How can a small helical protein cover a surface where greasy side chains sit among serines, charged residues and exposed backbone? That is the problem at this site on a DUF4365 domain-containing protein from an unclassified Hyphomicrobium. Burying nonpolar surface is generally favorable, but polar groups that lose their water need new partners.

Target sequence: MVGSSCSHPNEEQMNTDHELTSIQKGRIAESLVASSLILASGGRLSPFTPLSDDCGIDLIVLDKETRRSLCIQVKSRIEKPPRPTVQFGVRKSSFRDDPNRFLLGVLFDPVNPALTTSWFIPMARVAVLGVEKSGTYAVMPAIASDSNDRYRTFRHDSARDLVVAIFEALNGAARPDEAGVSLSLGGC

Starting 66-residue minibinder: MSDLEEANKELEKLSDEEFEEFLKFFQKSVKDYLKKKGGKPLEYPYDVLEDLFFSALKEFLEKIRQ

Here is the predicted structure of the unmutated complex.
């Protein structure tokens, strides 16, 4: 009792932030992506968060049946206000074009914050298709679902379509009828 | 105040360690939900994710504030 310092309620005094930081928002987005992949794959995809976070990898995704994996950098944006394009940027300092590395750009609906539209882009393609701006490679996909921009082939309008694309990247073209999922390694 | 605004306020009160523990707790809730539903792929995961997130946050907060 005598050793009890006059500790005031630390949570109230330490919590001077009235909104989530950009880091916390990114972690939530990564968690929602991971959850969407788990649910949409029936648990076949197993996402992991690396303990070291200094290399541009936010998620490692394992296919439990084949034991193959790939690495994803997650970038998220909210569609508000309406815009013709959305921008996702990859810092050059963290950029790696390894064949198992991908950018996942996710556009969340401001009314229903669930993964609906995403662009799953091999990192090698990010540097080729993107625009170099201020130390980043910036990709700027068109938002409209009927667009035919240079990023169209990487676009997925549901978590199920994204899961199919991930399987295609992991497993190549060898398994056309596997469990209702078409597998091919088109852009890896 | 909306449920989303209240959830954000509660998340802002968590320490960095508690915040990461909550995210792990939420991931476990998602996996448990999938097992409860027989492990079948969900066509529209967004139909359940918001409810799971809020429920997991409520449960987590009750756990750490006992």
């Amino acid at each position: 009792m005598v050793g009890s310092s006059c500790s005031h309620p630390n949570e109230e005094q330490m919590n001077t932030d009235h909104e989530l930081t950009s880091i916390q928002k990114g972690r939530i987005a990564e968690s929602l992506v991971a959850s969407s992949l788990i649910l949409a794959s029936g648990g076949r995809l197993s996402p992991f968060t690396p303990l070291s976070d200094d290399c541009g990898i936010d998620l490692i995704v394992l296919d439990k049946e084949t034991r193959r994996s790939l690495c994803i950098q997650v970038k998220s944006r909210i569609e508000k206000p309406p815009r013709p394009t959305v921008q996702f940027g990859v810092r050059k300092s963290s950029f790696r074009d390894d064949p198992n590395r991908f950018l996942l750009g996710v556009l969340f609906d401001p009314v229903n914050p669930a993964l609906t539209t995403s662009w799953f882009i091999p990192m090698a393609r990010v540097a080729v298709l993107g625009v170099e701006k201020s130390g980043t490679y910036a990709v700027m996909p068109a938002i409209a679902s009927d667009s035919n921009d240079r990023y169209r082939t990487f676009r997925h309008d549901s978590a199920r379509d994204l899961v199919v694309a991930i399987f295609e990247a992991l497993n190549g073209a060898a398994r056309p009828d596997e469990a209702g999922v078409s597998l091919s390694l088109g852009g890896c | 105040m909306s449920d989303l605004e209240e959830a954000n306020k509660e998340l802002e009160k968590l320490s960095d360690e508690e915040f990461e523990e909550f995210l792990k707790f939420f991931q476990k809730s998602v996996k448990d939900y999938l097992k409860k539903k027989g492990g079948k792929p969900l066509e529209y995961p967004y139909d359940v994710l918001e409810d799971l997130f809020f429920s997991a946050l409520k449960e987590f907060l009750e756990k750490i504030r006992q």

All structures and effects on binding here are computed from a model's assessment of the interface, not measured. Each trial mutates the running best, initially the starting binder.

Binder K13, in helix 1, has no lasting contact with the target, while F53, in helix 3, rests against target I28. Would a K13T and F53I variant lose grip?

Yes, its grip is predicted to loosen. T13 makes no lasting contact either, and I53 only grazes target L32. Losing the ring's cover over target I28 is a plausible cause, though the mutations are not tested separately.

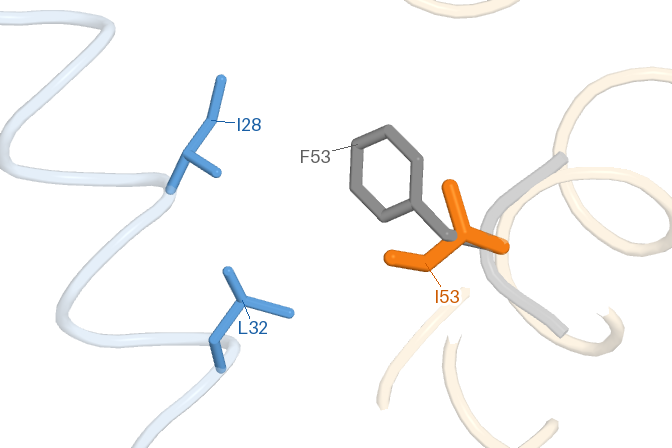
F53I near target I28 and L32, with the old side chain gray, the new one orange and target residues blue. The close-ups each come from a single predicted structure, whose polar contacts are dashed; the text follows the consensus of the predictions, so the two can differ.

Binder V30, in helix 2, sits against target S35, I38 and L39. Binder loop residue L42 touches that same leucine and shares a backbone hydrogen bond with it. Is binding preserved, improved or reduced following V30Q and L42M?

It is greatly reduced in the prediction, and the model cannot place the binder reliably. A polar amide may suit this greasy patch poorly, or methionine may unsettle the loop.

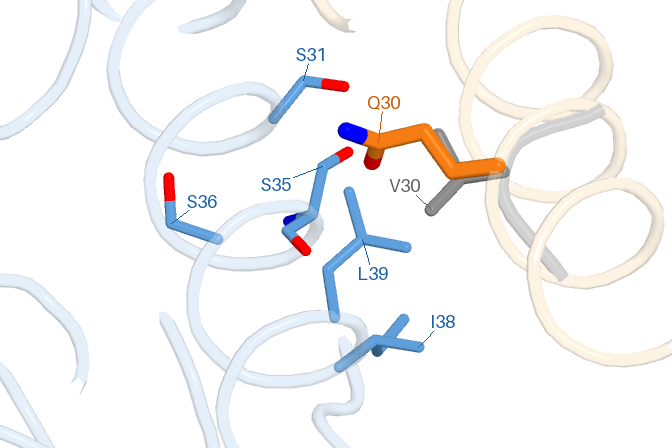
V30Q laid onto the earlier design's pose, near target S35, I38 and L39.

How would you describe the impact of V30I alone, which adds one carbon against target S35, I38 and L39?

Negative, by the model's estimate. I30 keeps those neighbors, but binder L49 loses touch with target S36. The extra bulk may shift the packing nearby.

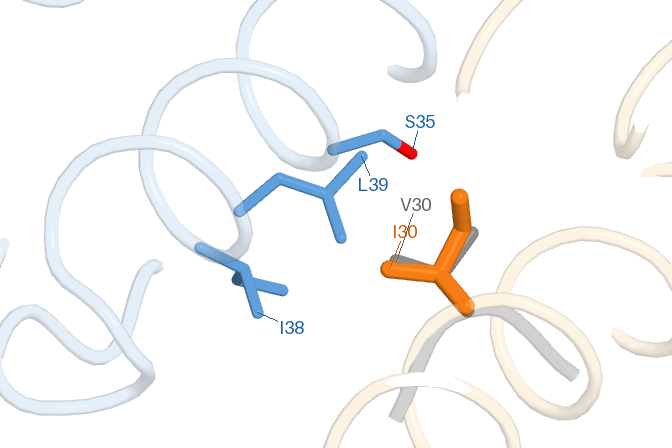
V30I beside target S35, I38 and L39.

Binder Y33 brushes target L39, and binder L49 lies against target S36 and L39. What do Y33W and L49N do to binding strength?

Predicted strength falls sharply, with no dependable bound arrangement. Asparagine may remove useful nonpolar packing, and tryptophan may crowd its surroundings, but their effects cannot be separated.

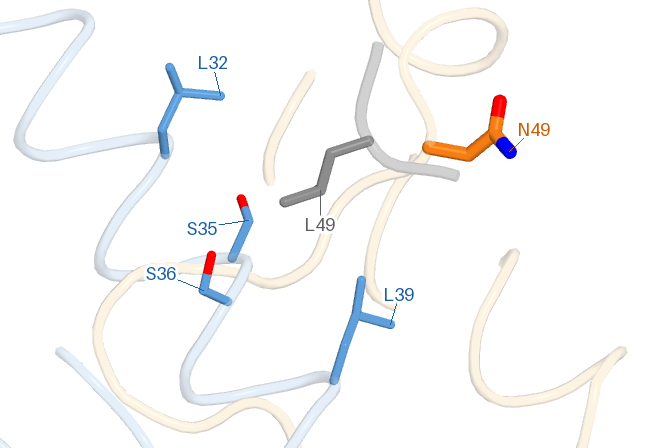
L49N laid onto the earlier design's pose, near target L32, S36 and L39.

Binder E50, in helix 3, just reaches target N112. Would the E50M variant lose grip?

No, its modelled grip tightens, and it becomes the running best. M50 settles against target P113, although binder L49 loses its contacts with target S36 and L39. A flexible, uncharged side chain probably suits the proline ring better than a carboxylate does.

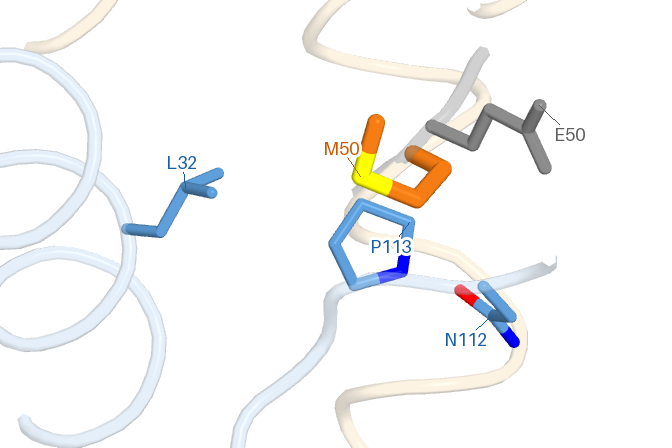
E50M with target L32, N112 and P113.

Binder P45, in helix 3, nestles against target L39, A40 and A159. Is binding preserved, improved or reduced following P45F?

Predicted binding is much reduced, and the binder's placement becomes uncertain. Phenylalanine may be too large for this space, and it also gives up proline's constraint on the backbone.

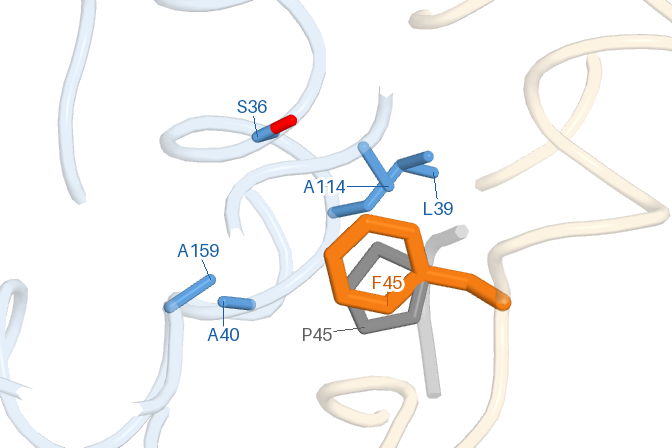
P45F among target L39, A40 and A159.

In the running best, binder L4 touches target P113, and binder P41 lies against target S41 and G42. How would you describe the impact of L4Y with P41M?

Strongly negative, the model suggests. Y4 still meets target P113, while M41 touches target S41 and R160. Binder L49 and F53 gain contacts, but binder L42 loses its backbone hydrogen bond to target L39, and binder P45 leaves target A159. Proline at 41 may hold the loop in shape, though L4Y could share the blame.

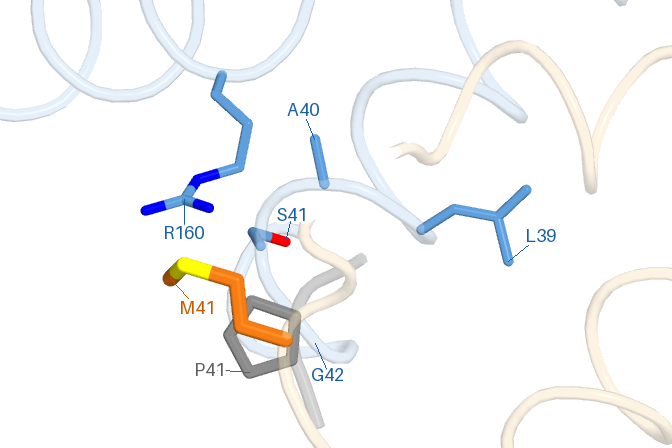
P41M near target L39, S41, G42 and R160.

Binder E17 makes no consistent target contact, whereas binder L34 covers target I38 and G42. What do E17L and L34S do to binding strength?

Computed strength drops steeply, and no trustworthy pose emerges. Serine is probably too short and polar to replace leucine against target I38, although a greasy residue at binder position 17 may carry its own cost.

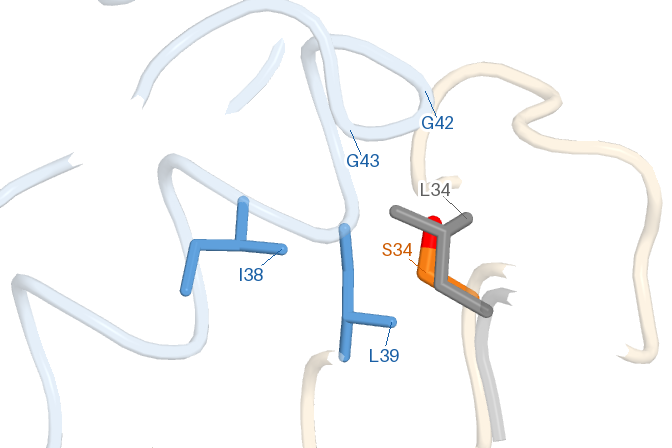
L34S beside target I38, L39, G42 and G43.

Binder E12 lies along target H18, E19 and L20, hydrogen bonding to the backbone of L20. Binder Y46 rests on target A114 and T116. Would E12M with Y46N loosen the grip?

No, the grip is expected to tighten, and both mutations join E50M in the running best. M12 keeps the same neighbors without the hydrogen bond, and binder L11 now reaches target L20. N46 stays on target A114 and hydrogen bonds to the backbone of target L115. A small amide may suit that loop's backbone, and methionine may favor nonpolar packing, but neither earns the credit alone.

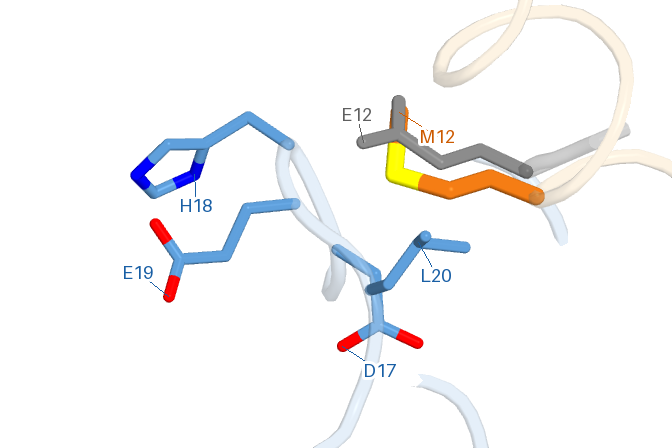
E12M alongside target D17, H18, E19 and L20.

Binder K9, in helix 1, has no regular partner on the target. Is binding preserved, improved or reduced following K9E?

Predicted binding is preserved, and the running best stays as it is. E9 finds no partner either, which probably explains why reversing the charge matters so little.

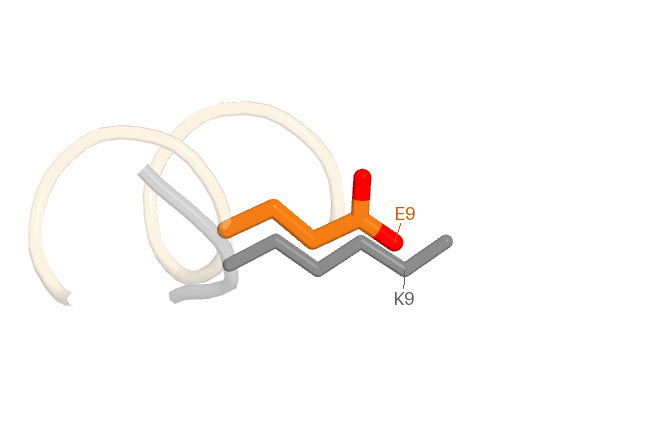
K9E, with no target residue close enough to be drawn.

Binder M12 lies along target H18, E19 and L20, and binder M50 touches target P113. How would you describe the impact of M12A with M50E?

Negligible, according to the model, so the variant is not carried forward. A12 keeps the same neighbors, and E50 meets target N112 and P113. Binder L4 and N8 gain contacts, while L11, P45 and L49 lose some. Neither methionine appears essential in this setting, perhaps because the rearranged packing compensates.

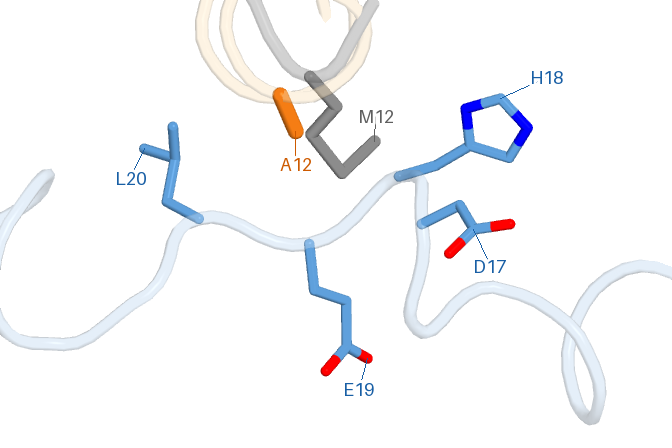
M12A alongside target D17, H18, E19 and L20.

Binder V30 still sits against target S35, I38 and L39, while binder L49 now touches target L32 and A114. What do V30I and L49F do to binding strength?

Modelled strength decreases greatly, and the binder has no convincing placement. Both mutations add bulk within the interface, so crowding is a reasonable guess.

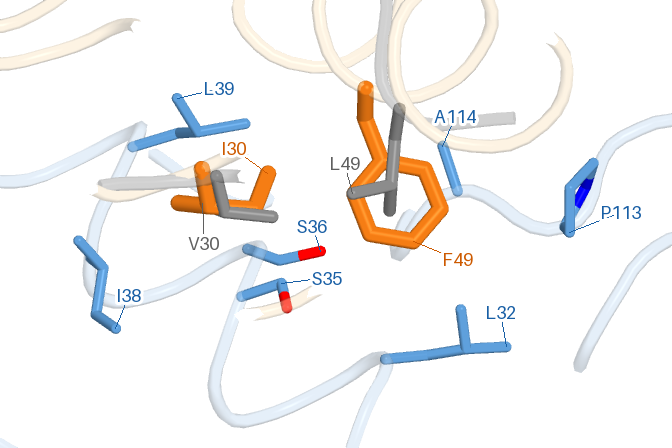
L49F and V30I among target L32, S35, I38, L39 and A114.

If L49F alone replaced the leucine that touches target L32 and A114, would the binder lose grip?

Yes, its predicted grip loosens greatly, again without a reliable pose. L49F is thus enough to produce a loss like the preceding one. The rigid ring probably cannot fit where leucine does.

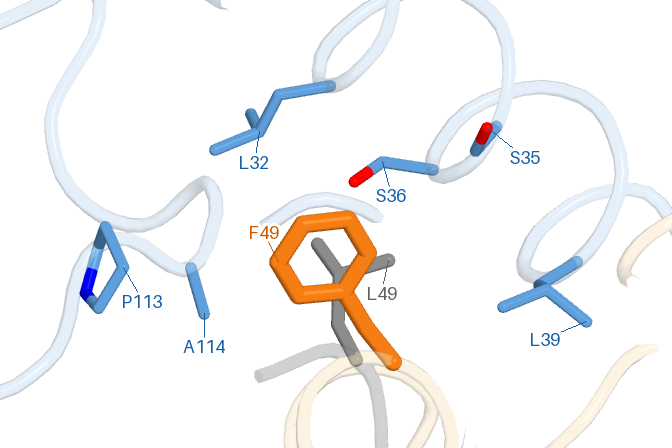
L49F near target L32, S36, L39 and A114.

Is binding preserved, improved or reduced when the running best receives only V30I, at the valine facing target S35, I38 and L39?

It is roughly preserved in the prediction, and the running best keeps valine. I30 holds the same contacts, while binder L34 slips off target L39. This mutation is unfavorable in the starting design, so its cost seems to depend on the rest of the binder. The contacts do not clearly explain the difference.

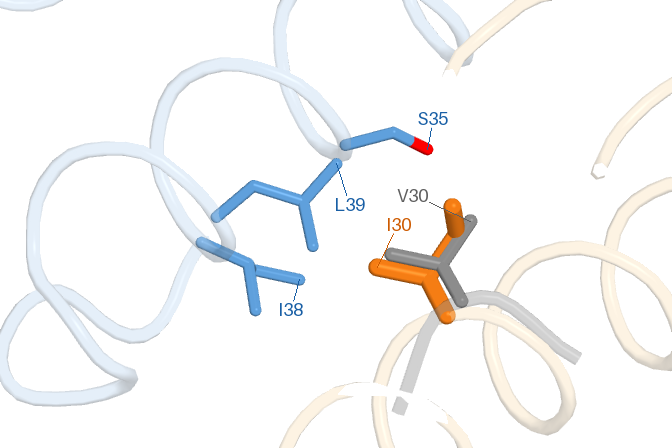
V30I with target S35, I38 and L39.

Binder L23, in helix 2, leans on target R27, and binder V30 faces target S35, I38 and L39. How would you describe the impact of L23K with V30I?

Strongly negative in the prediction, with no settled pose. Since V30I alone changes little in this design, L23K is the likely cause, by itself or in combination. Lysine would put a positive charge beside the target's arginine, where leucine offers nonpolar packing.

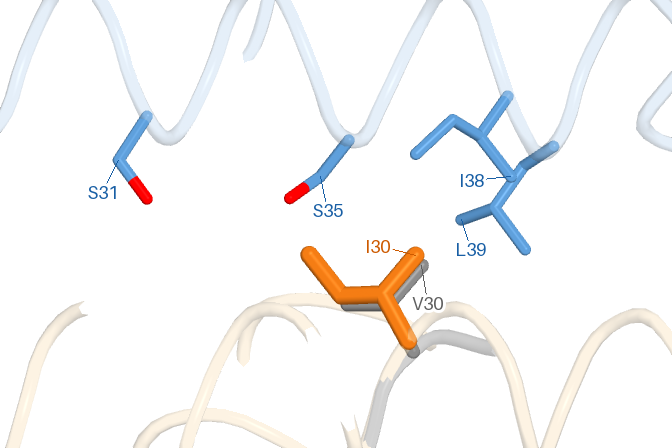
V30I laid onto the earlier design's pose, near target S31, S35, I38 and L39.

The best design overall carries E12M, Y46N and E50M, and is predicted to bind far better than the start, with a confidently modelled interface.

Final sequence: MSDLEEANKELMKLSDEEFEEFLKFFQKSVKDYLKKKGGKPLEYPNDVLMDLFFSALKEFLEKIRQ

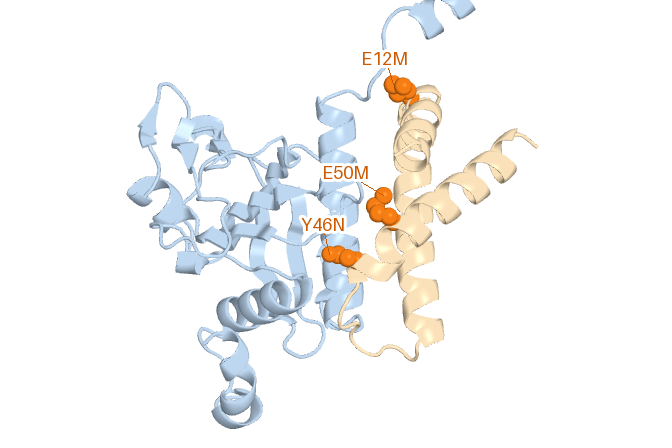
The whole final complex, with the target pale blue, the binder pale orange and the E12M, Y46N and E50M side chains as orange spheres.

The predictions favor closely fitted nonpolar side chains along the target helix that carries R27, I28, L32, I38 and L39. Binder L23, V30, L34, L49 and F53 supply them, alongside the untested F19 and F26. They also favor keeping binder P41 and P45 on either side of L42, whose backbone bonds to target L39. The modelled polar contacts include binder Q27 with target S31 and S35, and salt bridges from binder E20 and E43 to target R27 and R160 respectively, though no trial probes them.

Toward the target loop from P113 to L115, the favored design offers a small hydrogen-bonding side chain at binder position 46 and methionine at 50. Positions 12 and 50 allow some variety, since alanine and glutamate together do about as well as the methionines. The predictions argue against phenylalanine at binder positions 45 and 49, and show no gain from isoleucine at 30. Less certainly, because the evidence comes from paired mutations, they discourage shrinking F53 or putting polar or charged side chains at 23, 30, 34 and 49.